Side-chain substitutions in a minibinder against a JAB domain-containing protein

The target was a JAB domain-containing protein from Ignisphaera.

Target sequence: MILVVNPEIIEDVEKVVINHDKLWKIVPSDVEEVVVLALAKKSGRKLEVLKFISCKNLSSDPSMFIADPSCVIHVLTLCKTMNCVPMIIHSHRVSCMPSEMDRESMKLWNTVWLIISTSRRVVCAWLIEQDAIRRIEIEYTDSQ

Starting minibinder: MTVYEAMREFLNAVGKLKEKKEEFRALVDRIEAMGESDEVELLELDLLSKLWDLAKEDGTPEAIAAYLRIFSGFPRERQ

Predicted complex (target, then binder):
């Protein structure tokens, strides 16, 4: 993997604001068949997730995700025109920590990543800054 | 591999089309002008779209695979 799409550099982010029920409806299902992106609006030190967009996964290799390029380009174009930030939503079976490969991808897709542990049912948010990974607080908009 | 190197590999994979069109030549010229880079500027989204259209028009597994190497996959940690 080698495409780096440089959205506006994301800095001064304290938390991500998400609808819990919408997130969990999307991520556990269809992980094998889609790559999930999100559109978020930065307001002060918060990133508020506005919408999830599922892109078809073109990879037949279960160890790899390859999002449909037309879908990815559409999301990036929307973000540019709406002054939004694209976010990546990724899942692991056990740990919500970025893997080494995730960390390399985060350098290329320099944005906030949500990593979901499906077995533990926890969500972590991460941002890489100068090769260091920082955890971002999550605030839910709905009751939990 | 850099984004530039991946785009160059793609150009080789769609070789049959490079003889025919001013559009193809213009795309080649844009890619060569980028120089070696790991990055694509946001102004180059139309380039990525045009290259995908070209890959689909070619239709061979080699051209599709070469294009997809321009886009980073999100590897699953396990399977």
């Amino acid at each position: 993997m080698i495409l780096v799409v440089n959205p506006e550099i994301i800095e001064d982010v304290e938390k991500v604001v998400i609808n819990h029920d919408k997130l969990w409806k999307i991520v556990p299902s269809d992980v094998e068949e889609v790559v999930v992106l999100a559109l978020a609006k930065k307001s002060g030190r918060k990133l508020e997730v506005l919408k999830f967009i599922s892109c078809k996964n073109l990879s037949s290799d279960p160890s790899m995700f390859i999002a449909d390029p037309s879908c990815v380009i559409h999301v990036l174009t929307l973000c540019k025109t709406m002054n939004c930030v694209p976010m990546i939503i990724h899942s692991h079976r056990v740990s919500c920590m970025p893997s080494e490969m995730d960390r390399e991808s985060m350098k290329l897709w320099n944005t906030v990543w949500l990593i979901i542990s499906t077995s533990r049912r926890v969500v972590c948010a991460w941002l890489i800054e100068q090769d260091a990974i920082r955890r971002i607080e999550i605030e839910y908009t709905d009751s939990q | 591999m850099t984004v530039y190197e991946a785009m160059r590999e793609f150009l080789n994979a769609v070789g049959k089309l490079k003889e025919k069109k001013e559009e193809f030549r213009a795309l080649v010229d844009r890619i060569e002008a980028m120089g070696e880079s790991d990055e694509v500027e946001l102004l180059e989204l139309d380039l990525l779209s045009k290259l995908w259209d070209l890959a689909k028009e070619d239709g061979t597994p080699e051209a599709i695979a070469a294009y997809l190497r321009i886009f980073s996959g999100f590897p699953r940690e396990r399977q």

All structures and effects on binding described here were computed, and none was measured experimentally.

Round 1. S49M/R76Y came out ahead of the starting design in the prediction and became the parent. In binder helix 3, Ser49 had only grazed target Ile73, whereas the longer, nonpolar Met49 packed against Ser70 and Ile73. In the binder's C-terminal loop, Tyr76 gave up the arginine's salt bridge to target Glu32 and lay against Val35, Phe65 and His90. Added nonpolar contact may have helped, but the pose shifted and neither substitution was tested alone.

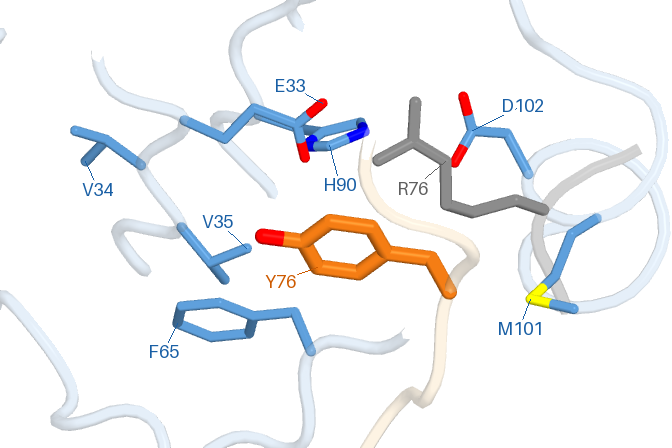
R76Y near target Val35, Phe65 and His90, with the old binder laid onto the new pose (old side chain gray, new orange, target residues blue). Here and below, any dashes link polar atoms that lie close in one sampled model; the text goes by what most predictions agree on, which may be fewer bonds.

Round 2. L43N/L68Y/F71V/F74M caused a large predicted loss and left no reliable pose. Binder Leu43 had touched target Val4, and binder Leu68 target Ile66. Loop residue Phe71 had covered a target patch including Pro69, Val72 and Ile73, while its neighbor Phe74 reached target Ile88 and Trp109. Removing both rings plausibly weakened this hydrophobic packing, though the other substitutions may have contributed.

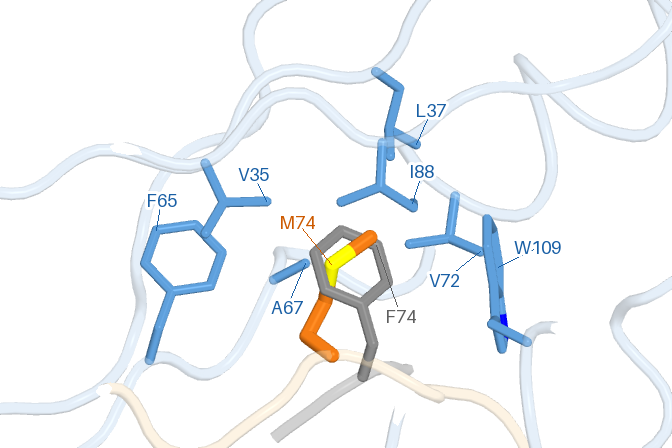
F74M among target Leu37, Val72, Ile88 and Trp109.

Round 3. Predicted affinity rose with E9Q, which was carried forward. It removed a negative charge from binder helix 1, but neither residue touched the target consistently, so contacts did not explain the gain.

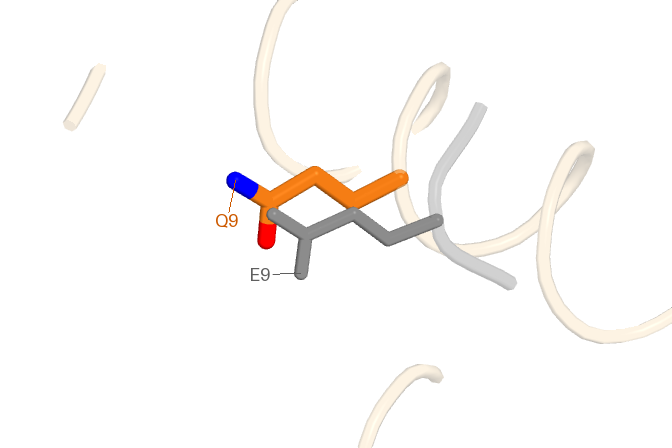
E9Q, with no target residue close enough to be drawn.

Round 4. K56Y/F74V/Y76Q/E77I was computed to be strongly unfavorable, with no dependable placement of the binder. Lys56 in helix 3 had been marginal to the interface. In the binder's loop, Phe74 had met target Ile88 and Trp109, Tyr76 target Phe65 and His90, and Glu77 target Met101. Valine and glutamine offer less nonpolar surface than the rings they replaced, one possible cause of the loss.

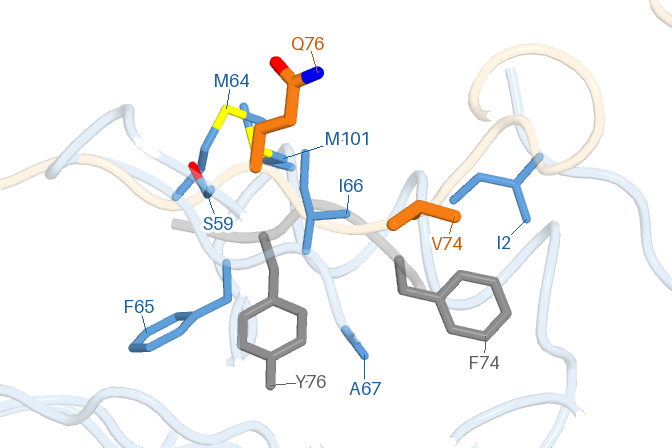
Y76Q and F74V laid onto the parent's pose, near target Met64, Phe65 and Ile66.

Round 5. With L45F/R69M, predicted binding was much weaker and the pose uncertain. Leu45 in binder helix 3 had rested on target Leu76 and Thr77, whereas Arg69 in helix 4 only brushed the target's N-terminus. A phenyl ring may have been too bulky for the leucine's site.

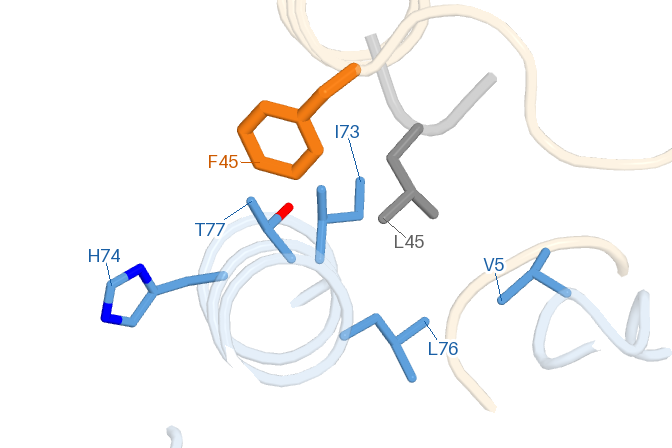
L45F laid onto the parent's pose, near target Ile73, Leu76 and Thr77.

Round 6. W52F/R78Q fell far behind in the prediction, yielding no trustworthy complex. Trp52 in binder helix 3 had packed on target Leu58 and Pro69 and hydrogen-bonded to Ser70, a bond phenylalanine's side chain cannot make. Arg78 in the binder's tail had run along target Pro62 to Phe65, with hydrogen bonds to that backbone. Either substitution could have been responsible.

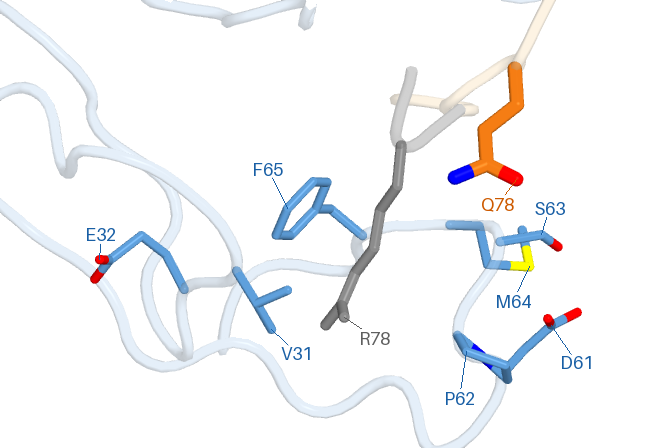
R78Q laid onto the parent's pose, near target Pro62, Ser63, Met64 and Phe65.

Round 7. Predicted affinity fell sharply with L45A/F74L, and no pose was well supported. Both substitutions shrank hydrophobic binder side chains, at position 45 against target Leu76 and Thr77 and at position 74 against target Ile88 and Trp109. Either site may have been left underfilled.

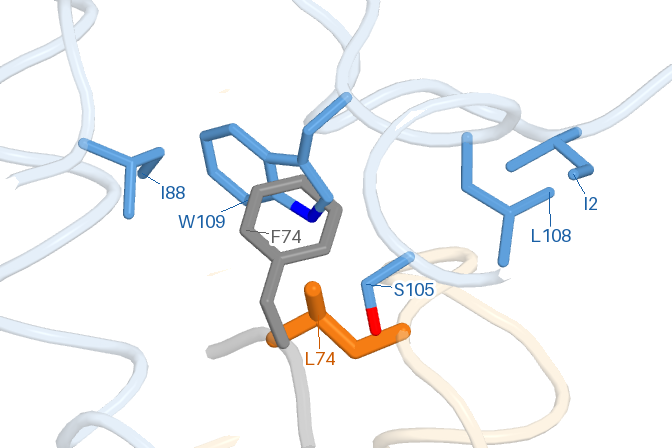
F74L near target Ile88, Leu108 and Trp109.

Round 8. M49S/S72G/G73Q/Y76R produced a large predicted loss and a shifted pose. Binder Ser49 surrendered most of methionine's packing on target Ser70 and Ile73. Binder Arg76 met target Met64 and Phe65 but lost tyrosine's contacts with Val35, His90 and Trp113. The new loop residues Gly72 and Gln73 touched only the target's N-terminus, and the loop lost hydrogen bonds to target Ser63, Met64 and Ser105. No single cause could be separated.

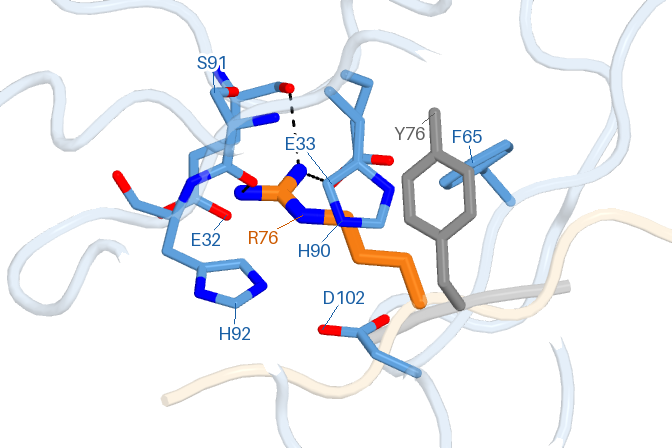
Y76R near target Glu32, Glu33, Phe65 and His90.

Round 9. G73L/R78F was computed to be highly unfavorable and gave no credible pose. Binder Gly73 had scarcely touched target Val72, but glycine permits loop conformations that leucine disfavors. Phenylalanine at binder position 78 also could not reproduce arginine's side-chain hydrogen bonding along the target's Pro62 to Phe65 loop. Both explanations remained tentative.

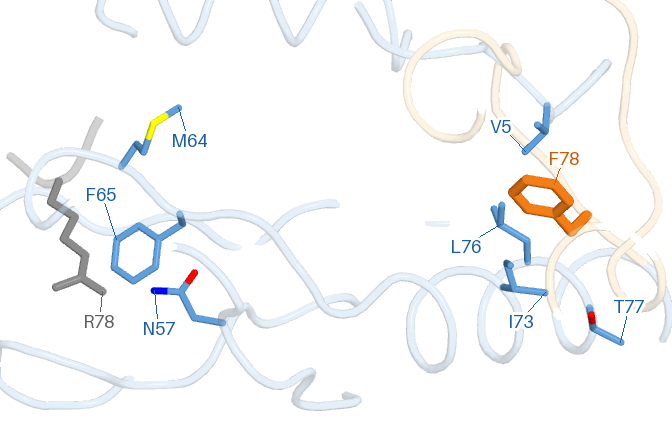
R78F laid onto the parent's pose, near target Met64, Phe65 and Ile73.

Round 10. I31L brought a predicted gain and joined the parent. Neither residue at this helix 2 position contacted the target steadily. Elsewhere, binder Glu41 gained a salt bridge to target Lys80 and binder Leu42 packed on target Lys80 and Thr81, while binder Trp52 lost its hydrogen bond to target Ser70. The effect was presumably indirect, perhaps through packing within the binder.

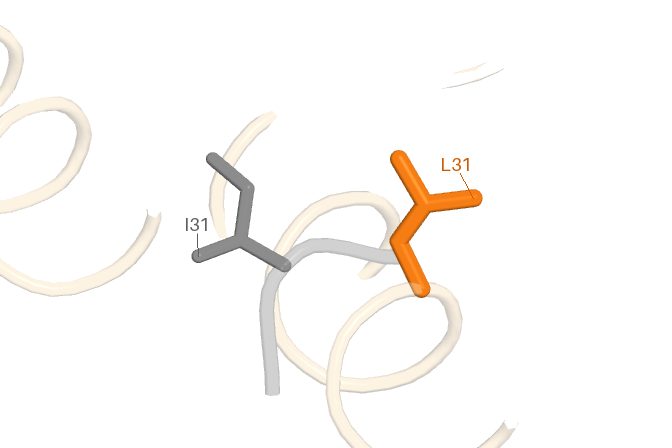
I31L, with the old binder laid onto the new pose and no target residue close enough to be drawn.

Round 11. Predicted binding was stronger with M1R/R30E/E41R/Y76K, the new parent. Binder positions 1 and 30 stayed off the interface. Arg41 in helix 3 traded glutamate's salt bridge to target Lys80 for a hydrogen bond to the backbone of target Val5, packing on Pro7 and Lys80. Binder Lys76 left target His90 and Trp113 to lie along Pro62 to Phe65, pairing backbones with Ser63. Binder Phe74 regained its backbone bond to target Phe65, and binder Trp52 its bond to target Ser70. The gain belonged to the set as a whole.

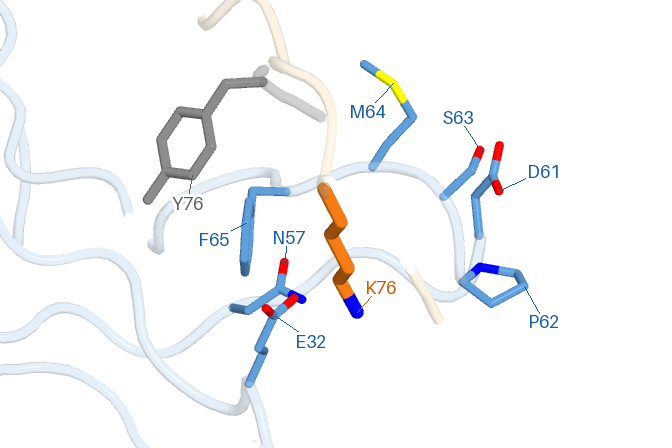
Y76K near target Pro62, Ser63, Met64 and Phe65, with the old binder laid onto the new pose.

Round 12. L45K alone came out far behind in the prediction, without a reliable pose. It put a charge where binder Leu45 had packed on target Leu76 and Thr77. Together with the earlier phenylalanine and alanine variants, this suggested a site selective for both nonpolar character and shape.

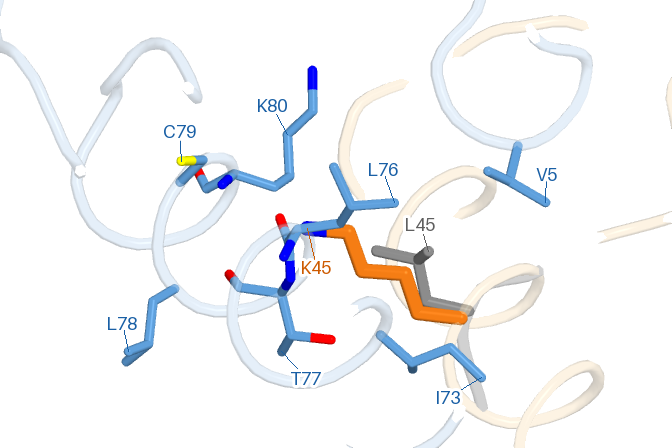
L45K laid onto the parent's pose, near target Leu76, Thr77 and Lys80.

Round 13. A steep predicted loss followed R41K/L45I, and the binder's placement became uncertain. Lysine kept the charge of binder Arg41 but lacked the guanidinium group suited to bonding with the backbone of target Val5. Isoleucine branches closer to the backbone than leucine and may have fitted target Leu76 and Thr77 poorly. Although conservative, the pair was not tolerated in the model.

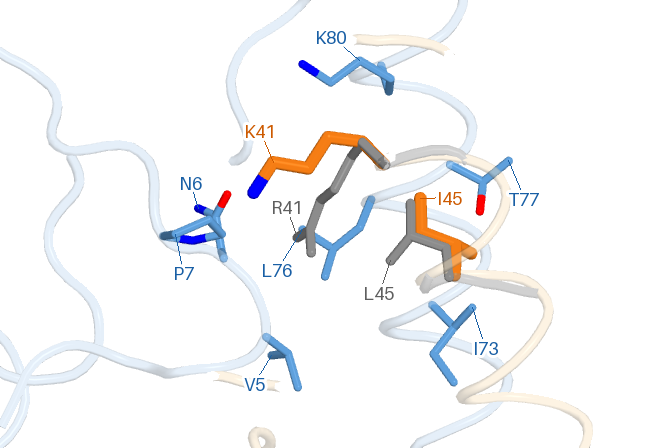
R41K/L45I laid onto the parent's pose, near target Val5, Pro7, Leu76 and Thr77.

Round 14. K76R left predicted affinity essentially unchanged, and lysine was retained. Binder Arg76 kept the contacts along target Pro62 to Phe65 and added a salt bridge to Glu33 and hydrogen bonds to the backbone of Pro62 and Met64. Such polar bonds may do little more than replace bonds to water.

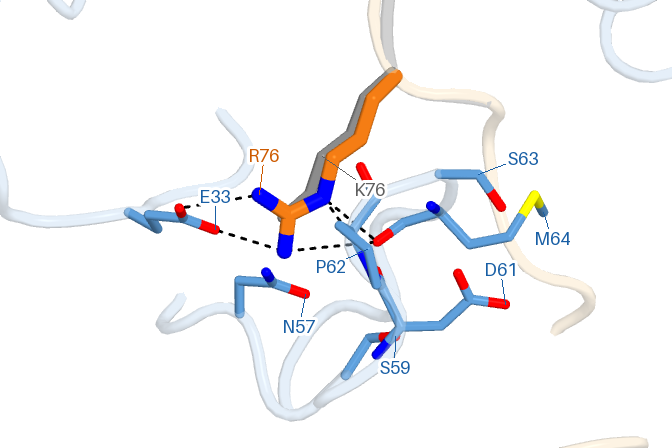
K76R near target Glu33, Pro62, Ser63 and Met64.

Round 15. P75Q was computed to be unfavorable. Binder Pro75 had packed on target Met101 and Asp102, whereas glutamine only skimmed Met64, Phe65 and Ser105. The pose shifted, and binder Phe74 lost its packing and backbone bond with target Phe65. Proline's rigid ring probably helped hold the loop in register.

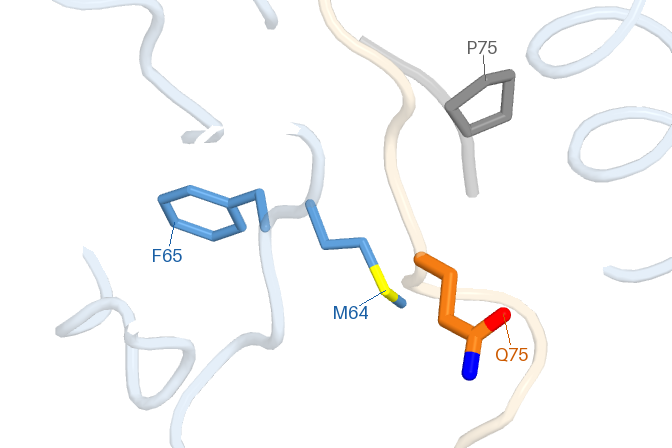
P75Q near target Met64 and Phe65, with the old binder laid onto the new pose.

Round 16. Predicted affinity fell with F71M/E77D. Binder Met71 reached the same target residues as phenylalanine: Val5, Pro69, Val72 and Ile73. The shorter Asp77 stayed against target His92 but lost glutamate's hydrogen bond to the Arg93 backbone and sat near the like charge of target Glu33. Repulsion was a plausible cause, although the missing ring could also have mattered.

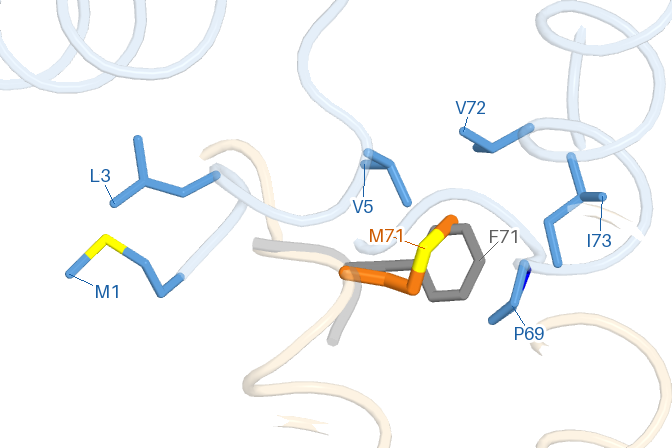
F71M near target Val5, Pro69, Val72 and Ile73.

Round 17. R41E/M49S/Y67F/K76R came out behind the parent in the prediction. Binder Glu41 recovered the salt bridge to target Lys80 but lost arginine's contacts with Val5 and Pro7. Binder Ser49 kept target Ile73 but not Ser70, and Phe67 in helix 4 preserved packing on target Pro69. Binder Arg76 now only grazed target Met64 and Phe65. Because K76R alone had been neutral, the loss probably involved the other substitutions.

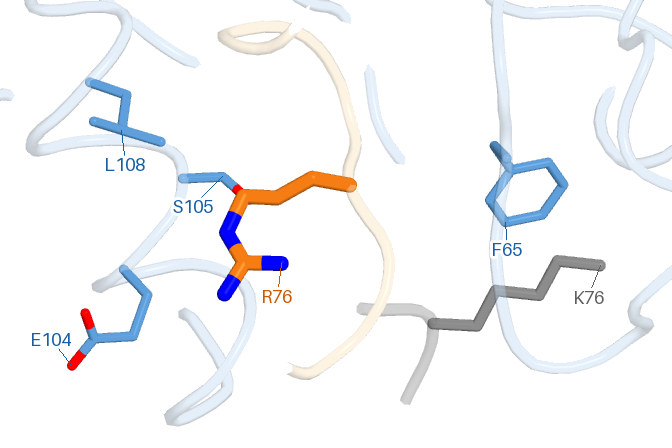
K76R near target Phe65, Glu104, Ser105 and Leu108, with the old binder laid onto the new pose.

Round 18. D38M weakened predicted binding. Asp38 in binder helix 3 had formed a salt bridge with target Lys80, which the uncharged methionine hardly touched. Binder Arg41 and Phe71 also lost their contacts with target Val5, suggesting that the charge pair helped seat the helix.

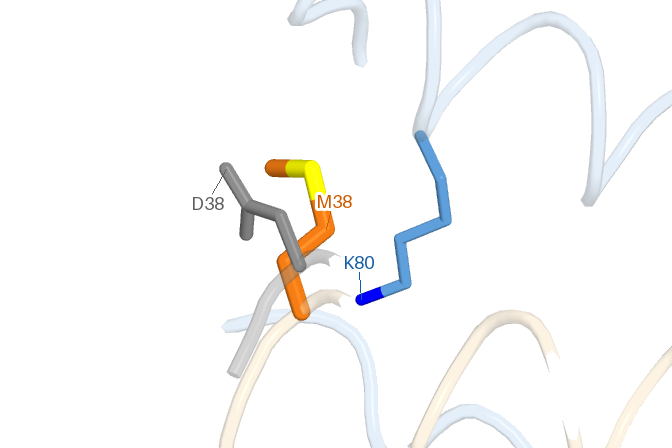
D38M beside target Lys80.

The best design was the parent from round 11, carrying M1R/E9Q/R30E/I31L/E41R/S49M/R76K. Its interface was modelled with confidence, and it came out far ahead of the starting design in the prediction.

Final sequence: RTVYEAMRQFLNAVGKLKEKKEEFRALVDELEAMGESDEVRLLELDLLMKLWDLAKEDGTPEAIAAYLRIFSGFPKERQ

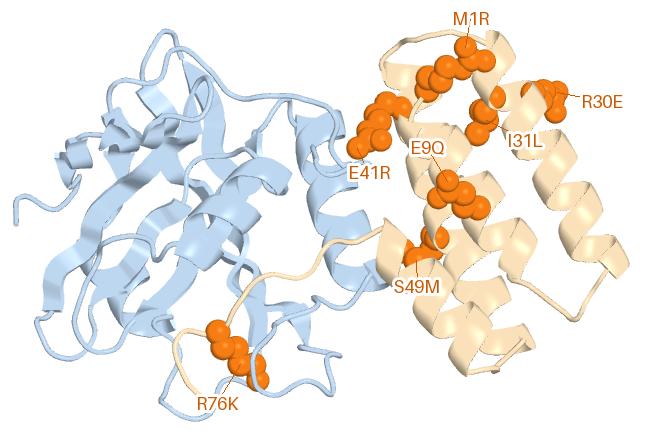
The final complex, with the target pale blue, the binder pale orange and side chains that differ from the start as orange spheres.

Against this target, the predictions favor a binder that lays nonpolar side chains along the target helix running from Pro69 to Thr81. In the binder, these were Leu45 against target Leu76 and Thr77, Leu48 and Met49 against target Ile73, and Trp52 and Phe71 against target Pro69. At the end of that helix, they favor an acidic residue at binder position 38 facing target Lys80. Binder Arg41, reaching the backbone of target Val5, appeared compatible with this arrangement, though it was never tested alone.

In the binder's loop, the predictions favor an aromatic Phe74 against target Phe65, Ile88 and Trp109, followed by a rigid Pro75. Position 76 accepted lysine or arginine about equally, and Glu77 lay beside target His92. Away from the interface, Gln9 and Leu31 each brought a predicted gain.

The clearest substitutions to avoid, each unfavorable alone in the predictions, were lysine at binder position 45, glutamine at 75 and methionine at 38. Evidence from combined substitutions also argued, less firmly, against any other replacement of Leu45, loss of the rings at 52, 71 or 74, serine at 49, replacement of Gly73 or Arg78, and an aspartate close to target Glu33.